Side-chain swaps in a minibinder against a GntR family regulator

The target was a GntR family transcriptional regulator from Bacillota, and the sequence used may represent a single domain of it. The site considered was a largely helical surface formed mainly by two stretches that lie apart in the sequence.

Target sequence: MQNFDYEAQPTTVKDRVYEILKREIVLGKLKPGEPINIAVLSTKLNISSAPLREALNMLSRDGLVTLNPRKHAAVSEIDEGDMVITMHLRLLLEPYAAELSIHNIPQNVIEHMRAELNGVLDDPYNEERYIQSDLNLHEILYRYSNSDIVVKTISVVKEYSIRLRYYVEVFGSSNEEGRKEAIHSSTLEHLQILDAVEARDVERVKKLVYDHIKNGIDRNNSAKP

Starting binder, a 63-residue minibinder: MSKEELEEKIFELAYEYFERLREKGIPEGEDLFELAKILISLADGEITPEQTIEKLEEIIKEV

The predicted pose of the binder on its target:
């Protein structure tokens, strides 16, 4: 199976702008509360303001941007309490989805994913490569579940939690060395999960997925004031 | 109840509901999605922890 595009390629200008801004917010390059200046972005991206406003409306519906008639648009603030709630949703759902998926994941998908993960280990300062590998690994663990409701439910949780997960756990609160260490540790955990998938070891994949989610959460809880 | 005690009870109820759905096979209806929406509403501050417990207890009775 060719590398399935788990994030659809943007097809319109507004969709491209949406994806660019979403990643900048997730990577912490646009910080919580930071104003978004439409005129500056229109010039920088060489686009008119209409598709940019459309992208900002899409980001606002996703909770990533706050629109205020009296102020510039701004990156939404982070509520760390939401992280605990979304963590428990993931702990409940994702090991189960992996159980449903494990026997259906094709071997060529496993081999491609392993190559992606090894590539991240070889270049741990490439944060975008890490994000893509993380999204791809987690998606294969639920995409092959043969349950539309499981896929739908996890997709909603993923979209809700994406910034809280990456900004809080990896990019927003850590220095460069801490980010490298988190990426490396997470990627090693991903490889262990993939080993269990290749072995089709249901109980092991459930435990490793559960522990992986807990490890990200425990790191976050330790960093709280 | 402390914040931690309320959260623990919420997730115990959510797990109980999920397990009851699993006992009937792969969840096929909107019930799993509704569980996720309840917990997201808590995260958004649209409902309180106490209201969340009440909603979860209510849907558990339906299974």
């Amino acid at each position: 199976m060719q590398n399935f595009d788990y994030e659809a390629q943007p097809t319109t200008v507004k969709d491209r702008v949406y994806e660019i801004l979403k990643r900048e917010i997730v990577l912490g390059k646009l910080k919580p509360g930071e104003p978004i200046n439409i005129a500056v972005l229109s010039t920088k991206l060489n686009i008119s303001s209409a598709p940019l406003r459309e992208a900002l409306n899409m980001l606002s519906r996703d909770g990533l941007v706050t629109l205020n008639p009296r102020k510039h648009a701004a990156v939404s603030e982070i509520d760390e309490g939401d992280m605990v709630i979304t963590m428990h949703l993931r702990l409940l759902l994702e090991p189960y989805a992996a159980e449903l998926s494990i026997h259906n994941i094709p071997q060529n998908v496993i081999e491609h994913m392993r190559a992606e993960l090894n590539g991240v280990l070889d270049d741990p300062y490439n944060e975008e490569r890490y994000i893509q590998s993380d999204l791809n690994l987690h998606e294969i663990l639920y995409r092959y579940s043969n349950s539309d409701i499981v896929v739908k439910t996890i997709s909603v949780v993923k979209e809700y939690s994406i910034r809280l997960r990456y900004y809080v756990e990896v990019f927003g609160s850590s220095n460069e060395e801490g980010r490298k260490e988190a990426i490396h540790s997470s990627t090693l955990e991903h490889l262990q999960i993939l080993d269990a998938v290749e072995a089709r070891d249901v109980e092991r994949v459930k435990k490793l997925v559960y522990d992986h989610i807990k490890n990200g959460i425990d790191r976050n809880n330790s960093a709280k004031p | 109840m402390s914040k931690e005690e309320l959260e623990e009870k919420i997730f115990e109820l959510a797990y109980e509901y999920f397990e009851r759905l699993r006992e009937k096979g792969i969840p096929e209806g909107e019930d799993l999605f509704e569980l996720a929406k309840i917990l997201i509403s808590l995260a958004d501050g649209e409902i309180t922890p106490e209201q969340t417990i009440e909603k979860l207890e209510e849907i558990i009775k339906e299974v």

All structures were predicted, and every effect came from comparing computed interfaces rather than from measurement. Each variant was built on the current lead, initially the starting binder, and compared with it. Swaps always refer to the binder.

(1) The first variant modeled was F18L, R22E and I26W, and it appeared to impair binding. Positions 18 and 22 lay in helix 1 and position 26 in the following loop. Neither this variant nor the starting binder could be placed reliably on the target, so no contact explained the difference. The swaps were dropped.

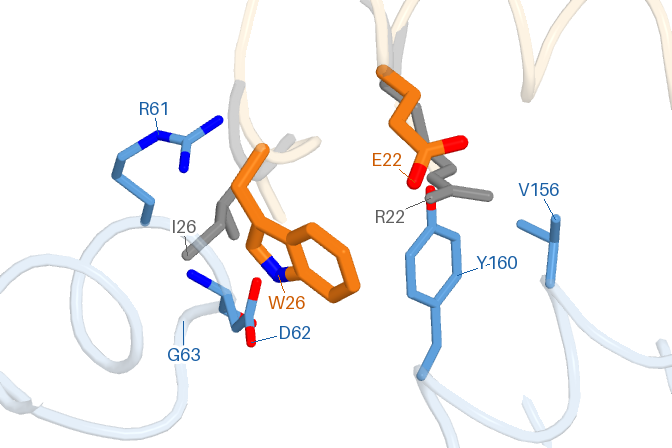
I26W and R22E near target Arg61, Asp62, Val156 and Tyr160, with the old binder laid onto the new pose; in all close-ups, old side chains are gray, new ones orange and target residues blue. Each close-up shows one of several predicted models, with close polar atoms joined by dashes; the discussion ignores those that don't recur across predictions.

(2) The R22K, A43M and Q51E variant was a weaker predicted binder than the current lead. It kept a positive charge in helix 1, lengthened a side chain in helix 2 and added an acid to helix 3. Its placement was again uncertain, leaving the loss unexplained, and the starting binder remained the lead.

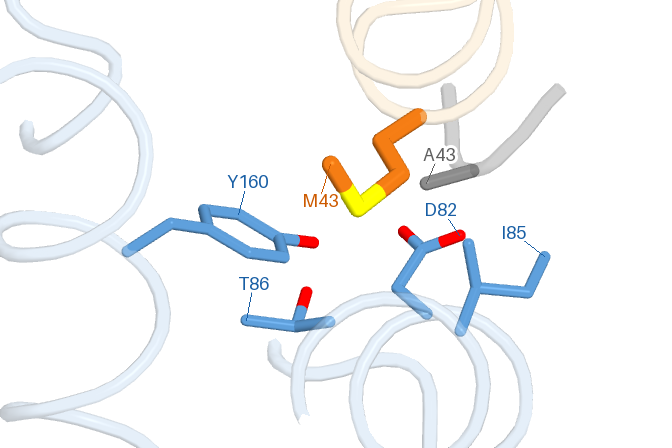
A43M with target Asp82, Ile85, Thr86 and Tyr160.

(3) As a result of E7L, E28D and A43I, predicted affinity increased greatly. A well-defined complex appeared, with Leu7 of helix 1 resting against target Ile85, and Ile43 of helix 2 against target Asp82, Ile85 and Tyr160. Asp28, in the loop, made no consistent contact. Two nonpolar side chains converging on Ile85 plausibly anchored the binder, although their effects were not separated. This variant became the current lead.

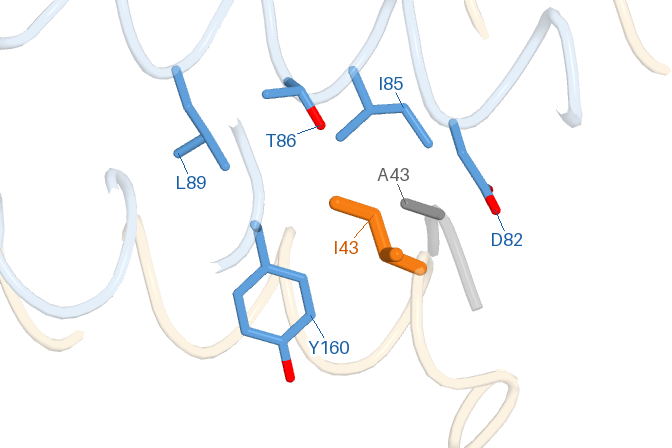
A43I with target Asp82, Ile85, Thr86, Leu89 and Tyr160.

(4) The F11L, R22K and A36N variant was predicted to bind much less strongly. In the lead, Phe11 covered target Val84, Ile85 and His88, Arg22 lay near the like charge of target Lys206, and Ala36 grazed target Leu89, Thr153 and Val157. The variant had no dependable placement. Losing the ring, or putting an amide against a mostly nonpolar patch, may have been responsible. The lead was retained.

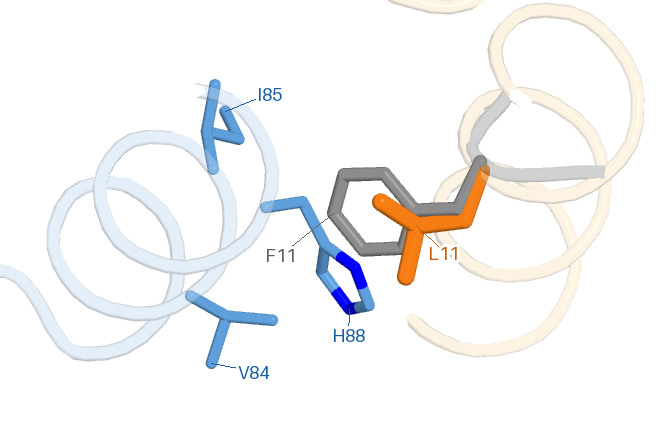
F11L laid onto the earlier design's pose, with target Val84, Ile85 and His88.

(5) Under L7F, F11M and F33T, predicted binding was far worse. Leu7 had contacted target Ile85, Phe11 the patch around it, and Phe33 of helix 2 target Lys152 and Thr153. The complex was no longer well defined. Removing two interface rings while adding bulk at position 7 may have spoiled the fit, and the variant was discarded.

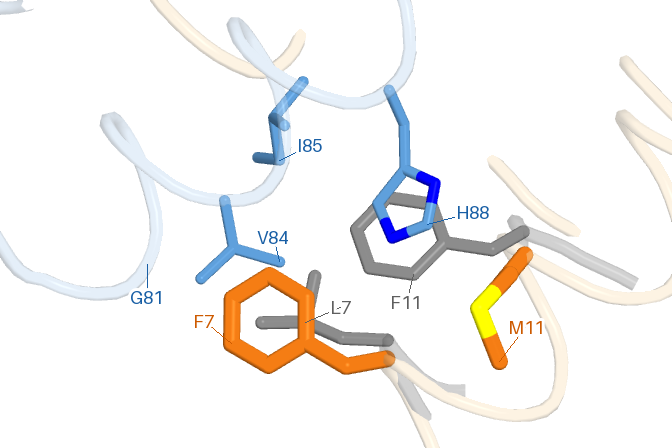
F11M and L7F laid onto the earlier design's pose, with target Gly81, Val84, Ile85 and His88.

(6) Next modeled were P27G, I40V and D44E, which appeared to impair binding. Gly27 gave up the proline's contact with target Tyr96. In helix 2, Val40 still touched target Tyr160, and Glu44 preserved the aspartate's packing and hydrogen bond with that tyrosine. The lost loop contact or the smaller side chain at position 40 could have accounted for the decline. The lead was unchanged.

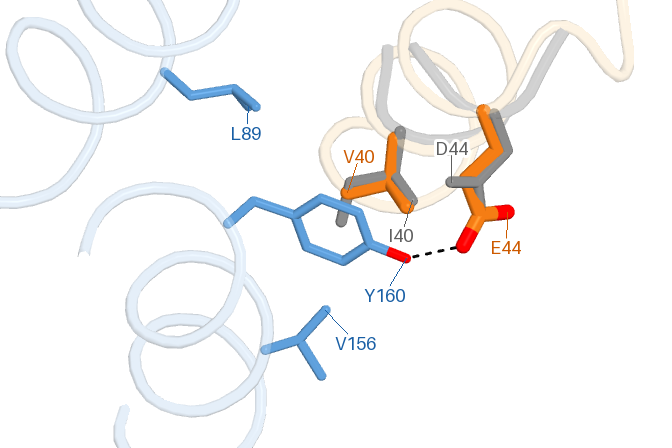
I40V and D44E with target Leu89, Val156 and Tyr160.

(7) The L7E, P27S and D44N variant was a much weaker predicted binder than the current lead. Glu7 left target Ile85 and only brushed Gly81, while Ser27 lost target Tyr96. Asn44 kept the hydrogen bond to target Tyr160, and binder Phe33 gained contact with target Val156. The likeliest cost was the loss of nonpolar packing, consistent with a role for Leu7 in variant 3. None of the swaps was kept.

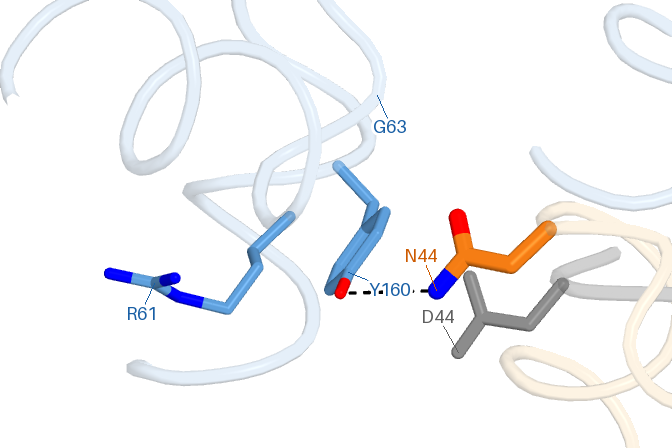
D44N with target Arg61, Gly63 and Tyr160.

(8) As a result of K3R, P27G and A36V, predicted affinity increased. Where alanine had scarcely reached the target, Val36 packed against its Leu89 and Thr153. Arg3, in helix 1, only skimmed target Asp79 and Asp82, and Gly27 again lost target Tyr96. Better filling of the space beside helix 2 was the most plausible source of the gain, and the proline was evidently dispensable here. This variant became the current lead.

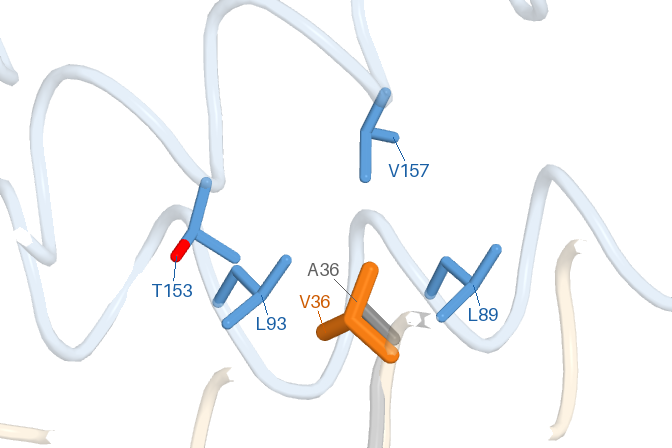
A36V with target Leu89, Leu93, Thr153 and Val157.

(9) The E30R, L35F and L39Y variant was expected to bind less strongly. Within helix 2, Arg30 lost a marginal contact with target Ile149, Phe35 pressed more fully on target Leu92, and Tyr39 reached beyond target Leu89 to Ile85 and His88. However, binder Phe11 moved from target Val84 and Ile85 to Leu91 and Leu92, and binder Tyr15 lost its hydrogen bond to target His88. Although binder Phe18 gained target Leu93, the added rings seemed to crowd helix 1. The swaps were set aside.

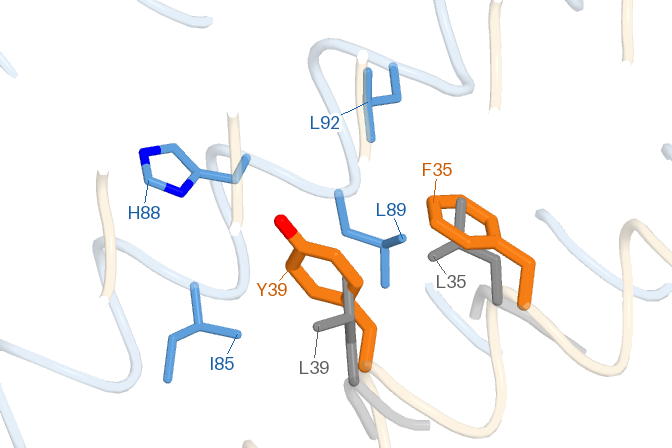
L39Y and L35F with target Ile85, His88, Leu89 and Leu92.

(10) Under F11W, I40W and I43H, predicted binding was far worse. All three positions had been well packed: Phe11 against target Val84, Ile85 and His88, Ile40 against Val156 and Tyr160, and Ile43 against Asp82, Ile85 and Tyr160. No reliable complex remained. Two tryptophans may have been too large and histidine too polar, and the lead stood.

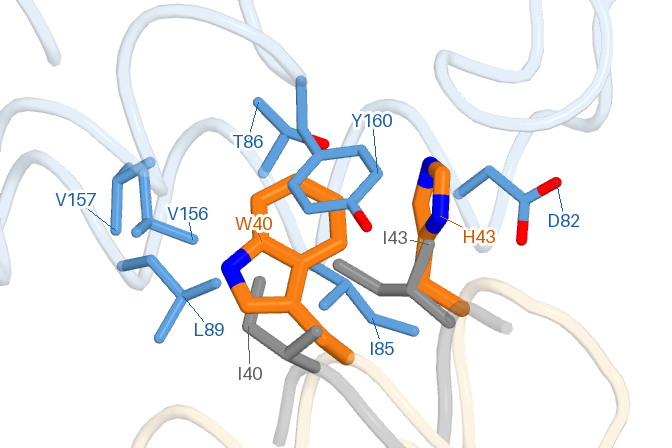
I43H and I40W with target Asp82, Ile85, Leu89, Val156 and Tyr160.

(11) The combination modeled here was R22M, L32F and D44E, and it appeared to impair binding severely. In the lead, Arg22 formed a salt bridge with target Glu99, and Leu32 of helix 2 lay against target Leu93. The variant could not be positioned with confidence. Because Glu44 had maintained the bond to target Tyr160 in variant 6, the lost charge or the bulkier Phe32 seemed the likelier cause. The variant was dropped.

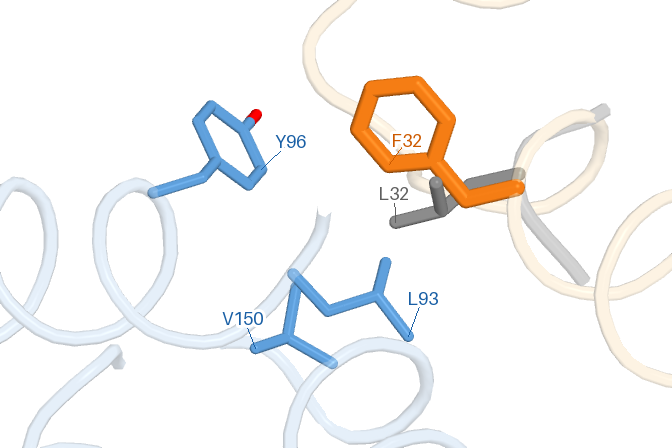
L32F with target Leu93, Tyr96 and Val150.

(12) The Y15A, R22A and E30I variant was a much weaker predicted binder than the current lead. Tyr15 had hydrogen-bonded to target His88 and packed against His88 and Leu92, whereas Ala15 merely grazed Leu92. Ala22 lost the salt bridge to target Glu99, Ile30 remained marginal at target Ile149, and binder Val36 lost target Leu89. Truncating two side chains of helix 1 probably removed more than Ile30 could replace, and the lead was retained.

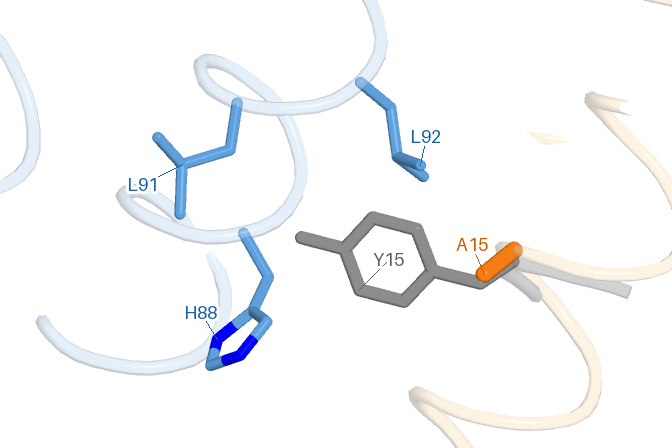
Y15A with target His88, Leu91 and Leu92.

(13) As a result of L7T, L35Q and I40L, predicted affinity decreased sharply. Leu7 had covered target Ile85, Leu35 had lightly touched target Leu92, and Ile40 had fitted against target Val156 and Tyr160. The placement became uncertain. Two swaps put polar groups where leucines had faced nonpolar surface, which may have mattered more than the altered branching at position 40. None was carried forward.

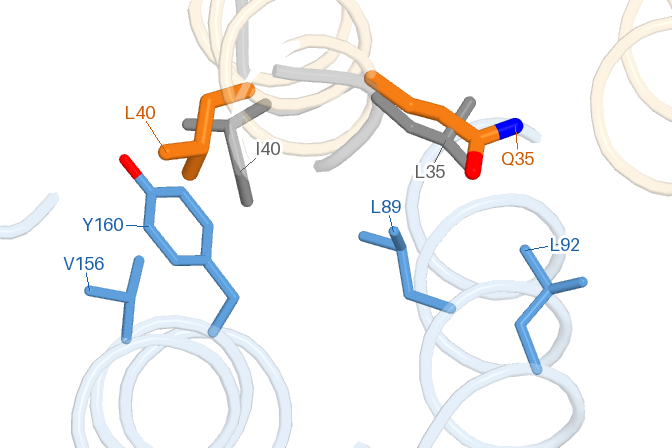
I40L and L35Q laid onto the earlier design's pose, with target Leu89, Leu92, Val156 and Tyr160.

(14) The R3I, L32P and L42E variant was predicted to bind far less strongly. Arg3 had been peripheral, but Leu32 and Leu42 had packed against target Leu93 and Ile85, respectively. No trustworthy arrangement emerged. Proline could have distorted helix 2, and glutamate would have brought a charge against nonpolar Ile85. The lead was unchanged.

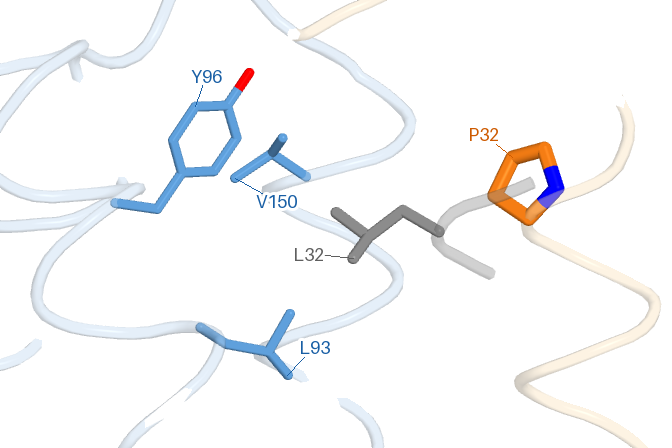
L32P laid onto the earlier design's pose, with target Leu93, Tyr96 and Val150.

(15) Under Y15E, F18Y and I26K, predicted binding was much worse. Glu15 lost the tyrosine's contacts with target His88 and Leu92. Tyr18 kept target Leu92 but lost Tyr96, which Lys26 also failed to hold. A new backbone hydrogen bond from binder Asp28 to target Tyr96 did not compensate. More polar side chains apparently suited this surface poorly, and the swaps were discarded.

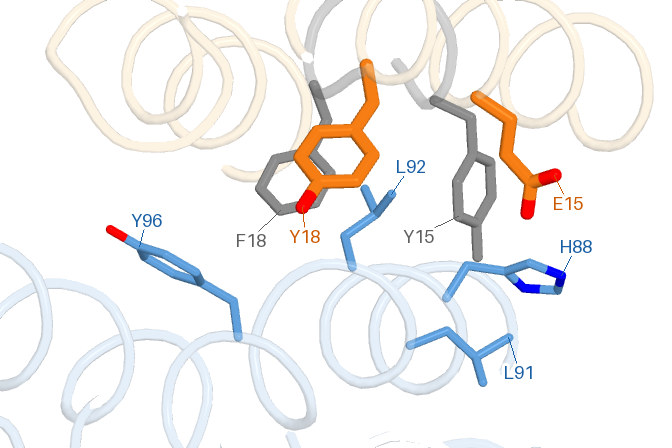
F18Y and Y15E with target His88, Leu91, Leu92 and Tyr96.

(16) The variant modeled next carried Y15M, L32F and I40S, and appeared to impair binding greatly. Methionine could not reproduce the tyrosine's hydrogen bond to target His88, Phe32 added bulk where leucine had met target Leu93, and serine offered little to cover target Val156 and Tyr160. Any of these could have explained the loss of a defined complex. The lead stood.

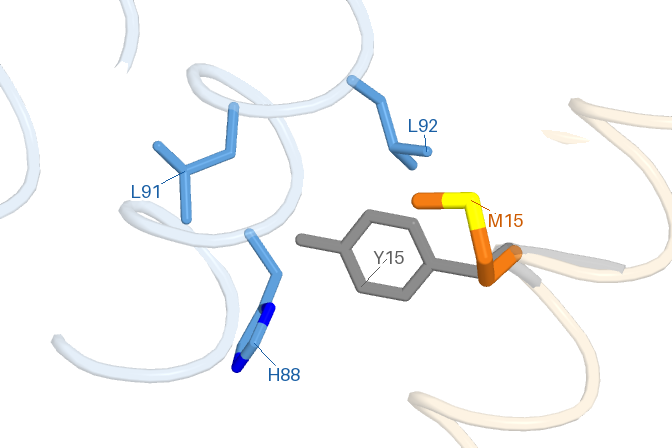
Y15M laid onto the earlier design's pose, with target His88, Leu91 and Leu92.

(17) The D28F, K37M and D44E variant was a stronger predicted binder than the current lead. Asp28 had only brushed target Ile149, but Phe28 settled among target Leu93, Tyr96, Ala97, Leu100, Val150, Thr153 and Ile154, with a backbone hydrogen bond to Tyr96. Met37, in helix 2, grazed target Val156, and Glu44 kept its hold on target Tyr160. Binder Glu30, Leu32 and Val36 gained packing on target Ile149, Tyr96 and Val156, respectively, while binder Ile26 lost Tyr96 and Val36 lost Leu89. Burial of the ring in a mostly nonpolar pocket was the likeliest, though not isolated, cause. This variant became the current lead.

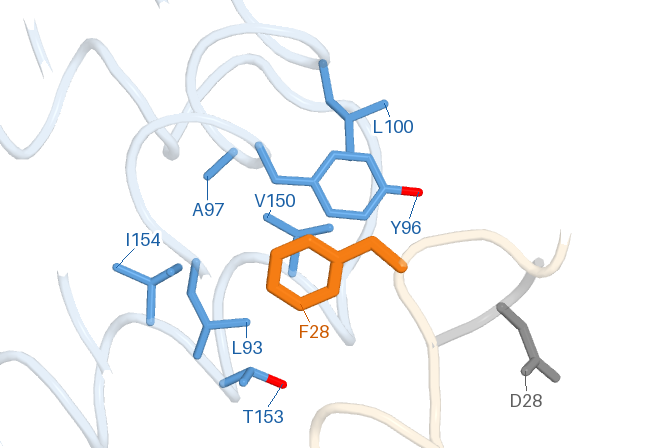
D28F with target Leu93, Tyr96, Ala97, Leu100, Val150 and Ile154, the old binder laid onto the new pose.

(18) As a result of G29T, L39F and I43K, predicted affinity decreased steeply. Thr29, in the loop, stayed marginal at target Ile149, and Phe39 kept the leucine's contacts with target Ile85 and Leu89. Lys43 gained a salt bridge with target Asp82 but lost Ile85, and binder Glu44 ceased packing against target Tyr160. The ion pair seemed a poor exchange for nonpolar packing, although the other swaps may have contributed. The lead was retained.

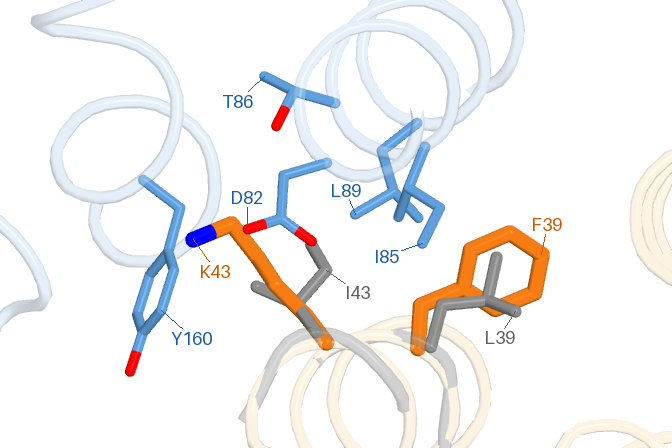
I43K and L39F with target Asp82, Ile85, Thr86, Leu89 and Tyr160.

Variant 17 was the best design overall, with a confidently modeled interface and far better predicted binding than the starting binder. Relative to the start, it carried K3R, E7L, P27G, E28F, A36V, K37M, A43I and D44E.

Final binder: MSREELLEKIFELAYEYFERLREKGIGFGEDLFELVMILISLIEGEITPEQTIEKLEEIIKEV

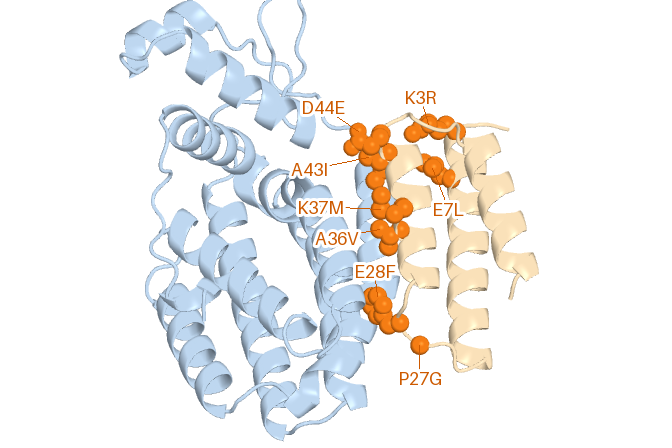
The whole final complex, with the target pale blue, the binder pale orange and side chains that differ from the start shown as orange spheres.

For this target, the predictions favored broad nonpolar packing from two helices and the loop between them. Target Ile85 was best surrounded by binder Leu7, Phe11, Leu39, Leu42 and Ile43. The pocket between target Tyr96 and Val150 suited an aromatic ring at binder position 28, with Leu32 and Phe18 also meeting Tyr96. Along target Ile149 to Tyr160, the favored binder residues were Phe33 and the compact, branched Val36 and Ile40.

The favored polar contacts were binder Tyr15 with target His88, Arg22 with target Glu99, and a hydrogen bond from position 44 to target Tyr160, which aspartate, glutamate and asparagine could each supply. The predictions argued against charged or polar groups at binder positions 7, 42 and 43, new rings at 32, 35, 39 and 40, proline within helix 2, and replacement of Phe11, Tyr15 or Arg22. Because swaps were always made in groups, each single-position preference remained an inference.